Scientist: An aspartate sits on a helix beside a patch of hydrophobic side chains in our target, a putative bacterial endonuclease. The binder is a nanobody, numbered sequentially along its chain.

Target: MEKYYVYLLVSLMDNSWYIGYTSNLDERIIQHNSGRTITTSKKMPWEILYYEVSFTKQDAIAREKYLKSGMGRRYLKNRLKNQLDF

Starting nanobody: QVQLQESGGGLVQAGGSLRLSCAASGGNVFNGTVAWFRQAPGKAREFAAGIFAYRGYIDYEDSVKGRFTISRDNAKNTMYLQMNSLKPEDTAVYYCAARPSAYGDSGEDYYGKLYWGKGTQVTVSS

A model of the two together, with the target as the first chain:
């Protein structure tokens, strides 16, 4: 069964957020911290603080879109209240 | 109140070695993500080395890989940066940083904020 991860990274440089999805979370975090991803290379290193698992690619894509929205950001802030410096 | 304090900085000739220590008071904070950053004069603060809470991955900035080794000793509530084969371009203020993790010894879902030390100067002369 294929798993798709929708994940939240936080930058150790400035606490900024990055949300993405992948079928291989371990490889993807290494990729983000290797400077090969243009949108995340300027704020390396990144640490993962949260992820969700979906069993279809379409559900992961839809969830990623939601979490990138203003409502999704508010959801994550509330859910991770004790984890974040916010 | 958690406070981080670096020590072990100083003046060293190129090719030499230094070992930086970072001690925490007011709490045990080295069970999660730990990192060393550095800031050279007139430059932005940059990552040097880290041990990440996620799977315990260890990473180094390319320019220090093979020369620097990050480590920690949770029993002493201390983390370290061993710096070998030092070069003049390693001259910087070095900062330790730590974020406690929910994956600690007790299995509690406990995450703290990112704590920063006050910095220690490392100067490498040619």
């Amino acid at each position: 069964m294929e798993k798709y991860y929708v994940y939240l990274l936080v930058s150790l440089m400035d606490n900024s957020w990055y949300i993405g999805y992948t079928s291989n979370l371990d490889e993807r975090i290494i990729q983000h911290n290797s400077g090969r991803t243009i949108t995340t290379s300027k704020k390396m290193p990144w640490e993962i603080l949260y992820y969700e698992v979906s069993f279809t690619k379409q559900d992961a894509i839809a969830r990623e879109k939601y979490l990138k929205s203003g409502m999704g950001r508010r959801y994550l802030k509330n859910r991770l209240k004790n984890q974040l410096d916010f | 109140q958690v406070q981080l304090q670096e020590s072990g900085g100083g003046l060293v000739q190129a090719g030499g070695s230094l070992r930086l220590s970072c001690a925490a008071s007011g709490g045990n904070v080295f069970n999660g993500t730990v990192a060393w950053f550095r800031q050279a004069p007139g430059k932005a603060r940059e990552f040097a080395a880290g041990i990440f809470a996620y799977r315990g991955y260890i990473d180094y900035e390319d320019s220090v890989k093979g020369r620097f080794t990050i480590s920690r000793d949770n029993a002493k509530n201390t983390m370290y940066l061993q710096m070998n084969s030092l070069k003049p371009e390693d001259t910087a203020v070095y900062y330790c940083a730590a974020r406690p993790s929910a994956y600690g010894d007790s299995g509690e879902d406990y995450y703290g904020k990112l704590y920063w030390g006050k910095g220690t100067q490392v100067t490498v002369s040619s």

Colleague: That is target D26, which meets the nanobody's CDR2 loop. Every structure and binding effect here comes from computation rather than experiment. Each variant carries substitutions in the template, the best nanobody so far.

Scientist: What is your verdict on R55K: a help, a hindrance, or neither for binding?

Colleague: Neither, the prediction says. Lysine at this CDR2 position keeps arginine's salt bridge to target D26, so either positive side chain seems to serve. The template keeps R55.

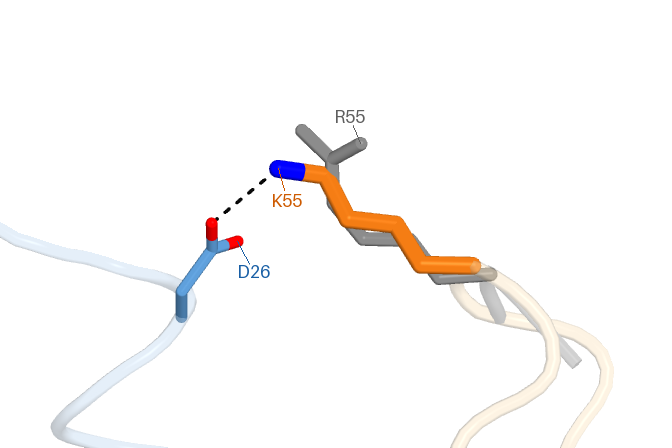
R55K beside target D26, with the old side chain gray, the new one orange and the target blue. Only one of the repeated predictions is pictured each time, with dashes for its possible hydrogen bonds; a bond that most other predictions lack is treated as absent in the text.

Scientist: In what direction, if any, would R55V move binding?

Colleague: Downward, as modelled. No reliable pose emerges, but valine is short and uncharged, so losing the salt bridge to target D26 is the likely cost.

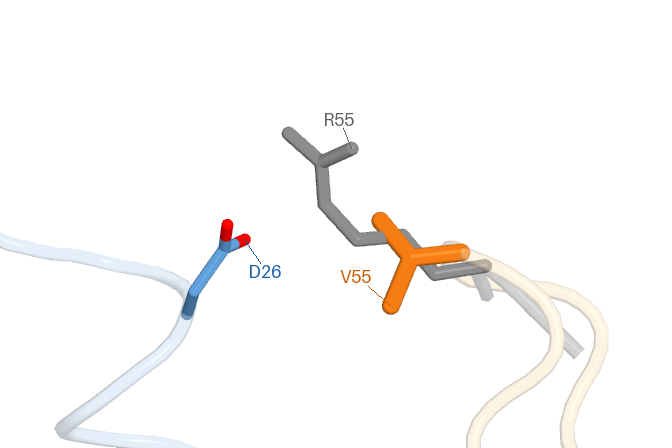
R55V beside target D26.

Scientist: True or false: Y111L/L114T changes binding very little.

Colleague: True, by prediction. In CDR3, Y111 rests against target Q83, whereas leucine only grazes N82 and Q83. T114 keeps the contact with target L12 and adds a hydrogen bond to its backbone. Gains and losses may cancel, and the template stays.

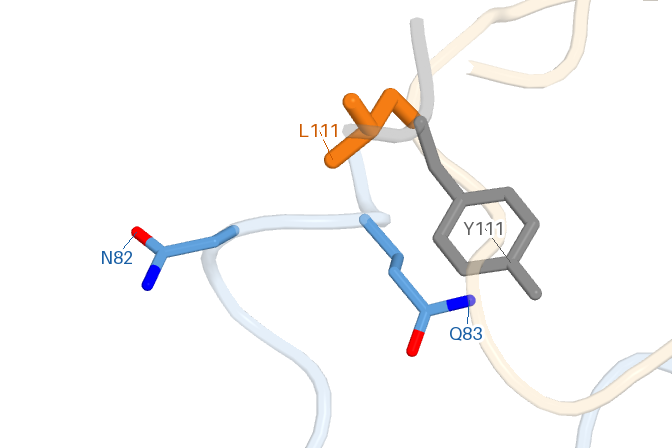
Y111L with target N82 and Q83.

Scientist: Is N31D/Y57R/Y111L a help, a hindrance, or neither?

Colleague: Neither, as computed, so it isn't kept. Position 31 in CDR1 has no stable contact either way. Arginine at 57 trades tyrosine's contact with target I29 for I30, and L111 again just brushes the target.

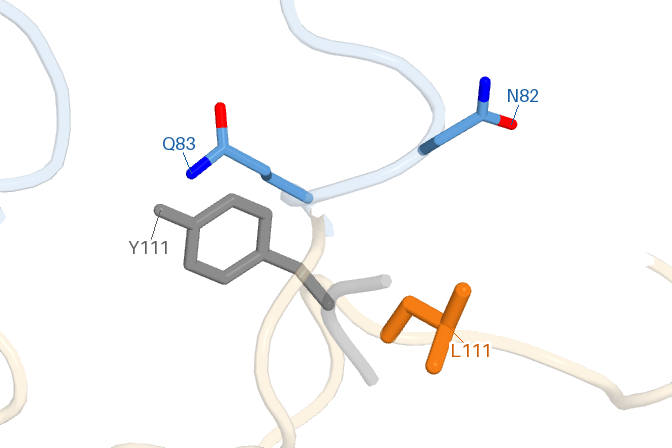
Y111L with target N82 and Q83.

Scientist: Which way would Y57R/Y111L alone move binding?

Colleague: It is expected to stay put, and the template is unchanged. R57 again meets target I30, while L111 skims target E47, I48, L49, N82 and Q83. Omitting N31D apparently makes little difference.

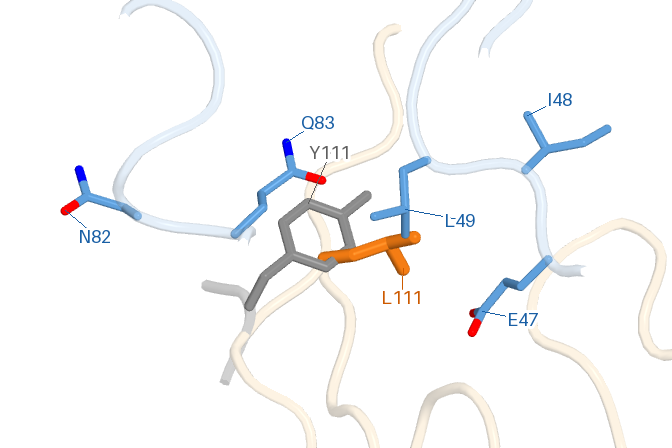
Y111L with target E47, I48, L49, N82 and Q83.

Scientist: True or false: F52D makes little difference.

Colleague: False; predicted binding deteriorates sharply, with no dependable pose. F52 in CDR2 lies against target L12 and P45, and burying a charge against those nonpolar side chains is probably costly.

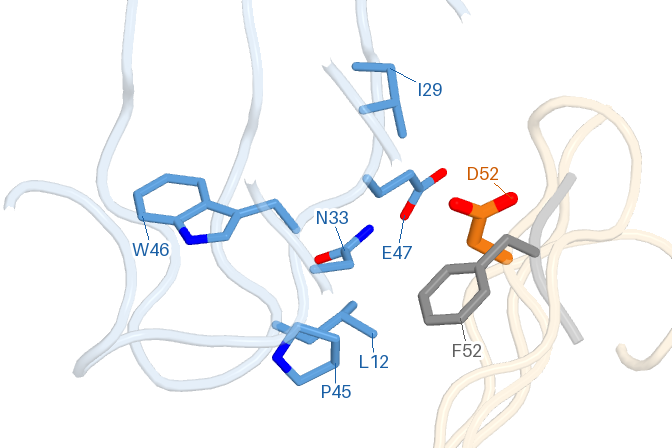
F52D with target L12, I29, N33, P45, W46 and E47.

Scientist: Your verdict on Y54L?

Colleague: A predicted hindrance. Y54 in CDR2 nestles against target L25, D26, I29 and I48 and hydrogen-bonds to D26. The variant's placement is uncertain, but leucine lacks both the broad ring and the hydrogen-bond donor, and either could matter.

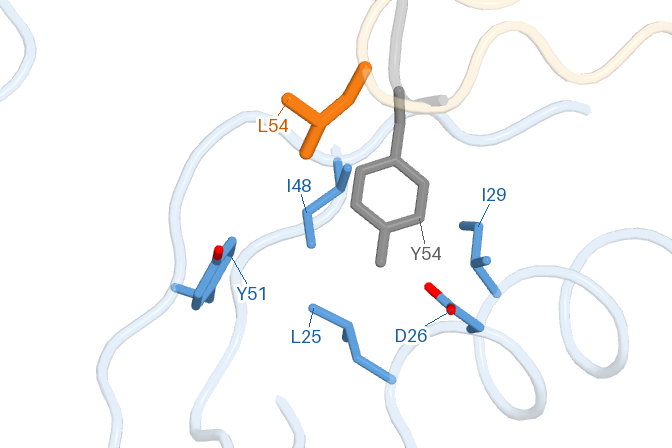
Y54L laid onto the earlier design's pose, with target L25, D26, I29, I48 and Y51.

Scientist: Where would F52T take binding?

Colleague: Far downward in the prediction, without a trustworthy pose. Threonine is neutral, so charge alone cannot explain this position. Losing the large ring against target L12 and P45 would account for both substitutions.

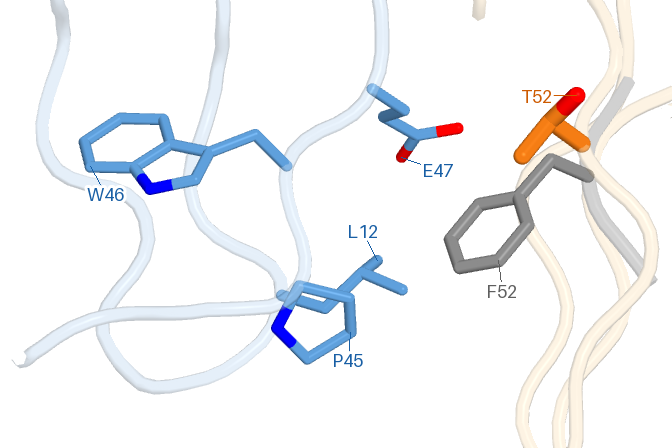
F52T with target L12, P45, W46 and E47.

Scientist: True or false: Y54I/R55I/L114E leaves binding much the same.

Colleague: False; computed binding falls steeply, and the nanobody cannot be placed reliably. It gives up the ring at 54 and the charge facing target D26, and puts an acid where L114 meets target L12. Any of these could contribute.

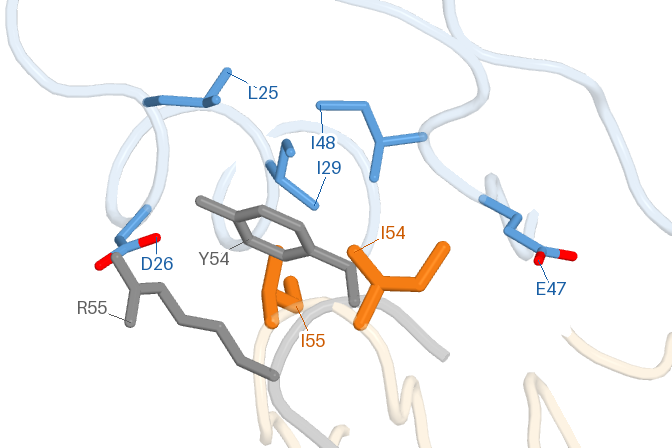
Y54I/R55I with target L25, D26, I29, E47 and I48.

Scientist: Does D109K help, hinder, or do neither?

Colleague: It helps predicted binding and becomes the template. Neither residue at this CDR3 position touches the target steadily here. Binder R99 gains a hydrogen bond to target N15, but the contacts don't clearly explain the improvement.

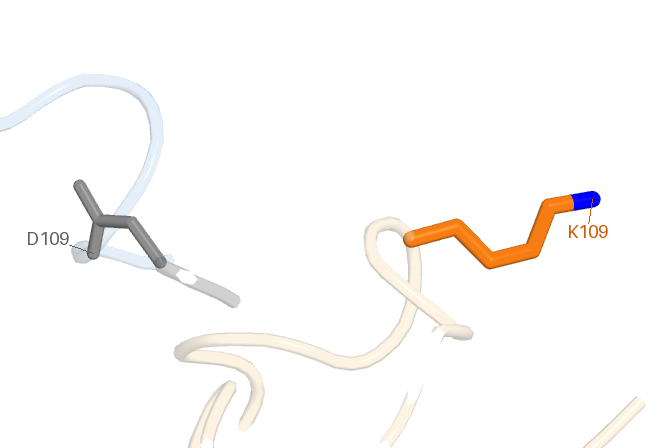
D109K, with the old binder laid onto the new pose and no target residue close enough to draw.

Scientist: In what direction would F52G/Y57R/Y111F move binding?

Colleague: Downward, as modelled, so the template stands. Glycine loses F52's contact with target P45, position 57 moves from target I29 to I30, and F111 keeps tyrosine's contacts with target N82 and Q83. The pose shifts, and binder R99 loses its salt bridge to target E47. The missing ring at 52 is a plausible cause, though it isn't isolated.

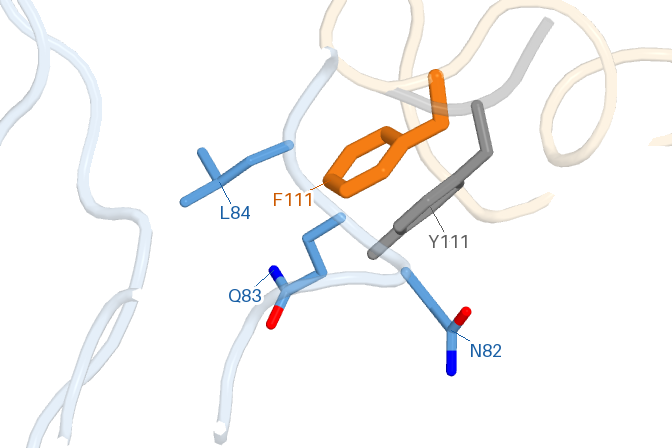
Y111F with target N82, Q83 and L84.

Scientist: True or false: A53H/R99Y/Y111A changes binding very little.

Colleague: False; predicted binding improves, and all three enter the template. Position 53, previously without a steady contact, hydrogen-bonds through its backbone to target E47. In CDR3, R99's polar links to target N15 and E47 give way to tyrosine lying against V10, L12 and L49, a nonpolar patch that should suit a ring. A111 keeps target Q83 but loses N82, while binder F47 and F52 gain contacts. No single substitution can take the credit.

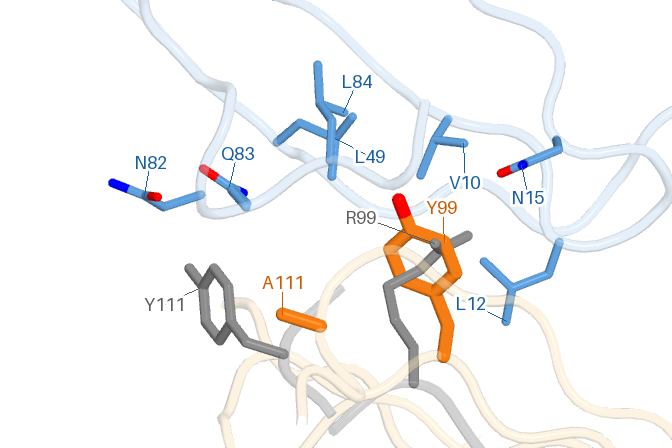
R99Y/Y111A with target V10, L12, N15, L49, N82, Q83 and L84.

Scientist: What is your verdict on R55Q/D59E/L114F?

Colleague: A major hindrance, by prediction, with no convincing pose. Glutamine cannot keep the salt bridge to target D26, and phenylalanine may crowd target L12. Binder D59 only grazes target N33 beforehand, but its share is unknown.

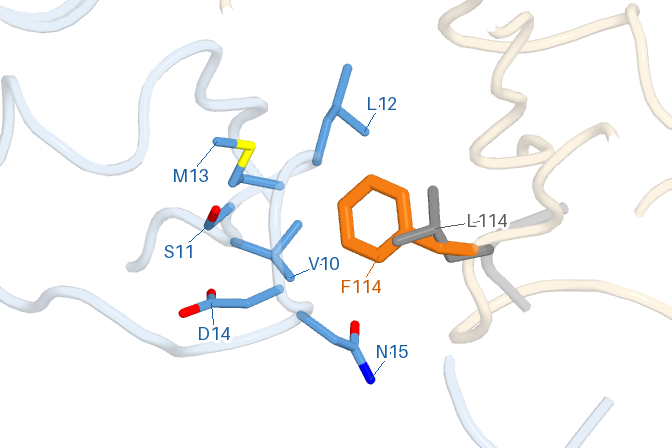
L114F with target V10, S11, L12, M13, D14 and N15.

Scientist: Which way does Y54Q/R55N/G112A send binding?

Colleague: Steeply downward, as computed, leaving the pose unresolved. Both side chains gripping target D26 are replaced. G112 also shares a backbone-to-backbone hydrogen bond with target Q83, which the less flexible alanine might disturb.

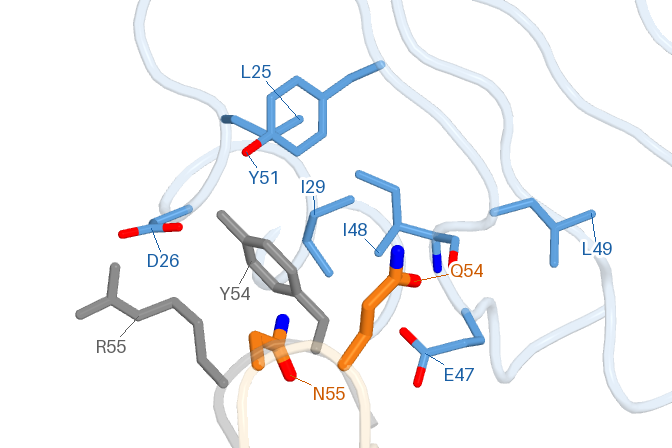
Y54Q/R55N laid onto the earlier design's pose, with target L25, D26, I29, E47, I48, L49 and Y51.

Scientist: True or false: Y54W/Y57A has little effect.

Colleague: False; modelled binding improves, and this becomes the template. Tryptophan keeps tyrosine's contacts, including the hydrogen bonds to target D26 and E47, and also reaches Y51. Alanine drops a hydrogen bond that Y57 makes to target D26 in the preceding template. The larger ring plausibly outweighs that loss, though the two substitutions aren't separated.

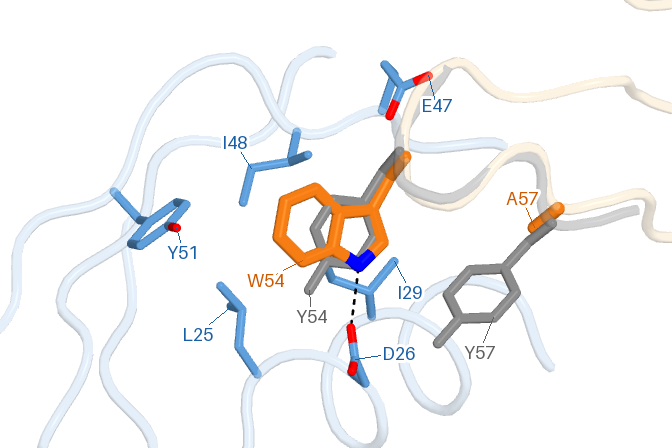
Y54W/Y57A with target L25, D26, I29, E47, I48 and Y51.

Scientist: And Y103R/L114T: help, hindrance, or neither?

Colleague: A predicted hindrance, so it isn't kept. Y103 in CDR3 leans on target N82 and hydrogen-bonds to its backbone, whereas arginine finds no steady partner. T114 exchanges packing against target L12 for hydrogen bonds to the L12 backbone and N15. Since L114T is tolerated in an earlier combination, suspicion falls on Y103R, although there threonine retains the packing.

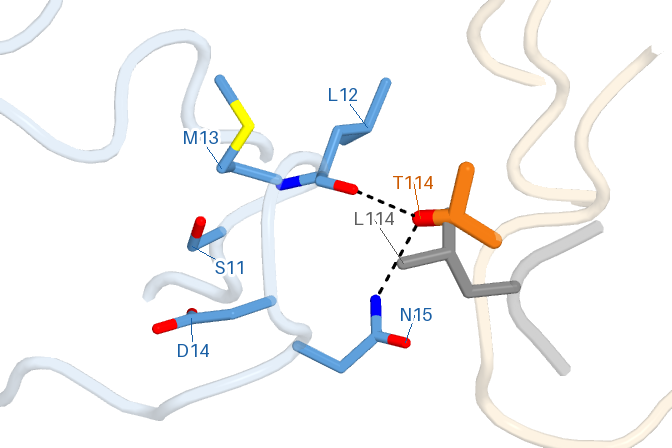
L114T with target S11, L12, M13, D14 and N15.

Scientist: Which design comes out best overall?

Colleague: The one carrying A53H/Y54W/Y57A/R99Y/D109K/Y111A. It is predicted to bind far better than the start, with a confidently modelled interface.

Final nanobody: QVQLQESGGGLVQAGGSLRLSCAASGGNVFNGTVAWFRQAPGKAREFAAGIFHWRGAIDYEDSVKGRFTISRDNAKNTMYLQMNSLKPEDTAVYYCAAYPSAYGDSGEKYAGKLYWGKGTQVTVSS

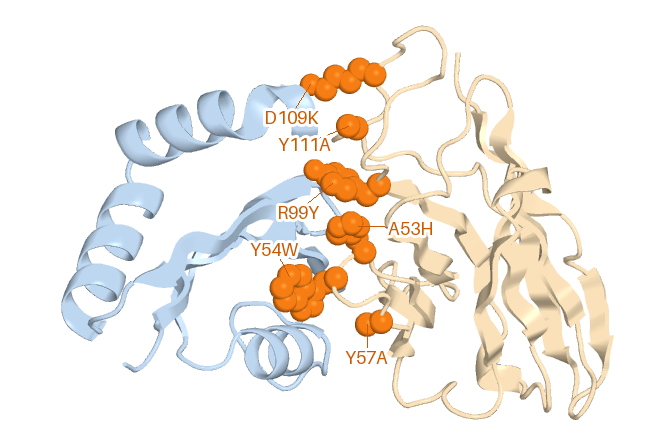
The whole final complex, with the target pale blue, the binder pale orange and side chains differing from the start as orange spheres.

Scientist: So what does this target want from a binder?

Colleague: In CDR2, the predictions favor phenylalanine at 52 against target P45, W46 and E47. At 54 they favor a large aromatic that covers target L25, I29, I48 and Y51 while donating a hydrogen bond to D26. Position 55 needs a positive charge for that same aspartate.

In CDR3, they favor tyrosine at 99 on target V10, L12 and L49, tyrosine at 103 beside target N82, and leucine at 114 on target L12, though that evidence comes from combined substitutions. Lysine is preferred to aspartate at 109, and in the final model it hydrogen-bonds to the backbone of target K81 and L84. Binder G112 and K113 hold target Q83 and D85, while framework F37 and F47 cover target P45.

Positions 57 and 111 appear tolerant. The predictions argue against small or acidic residues at 52, nonaromatic ones at 54, and neutral ones at 55.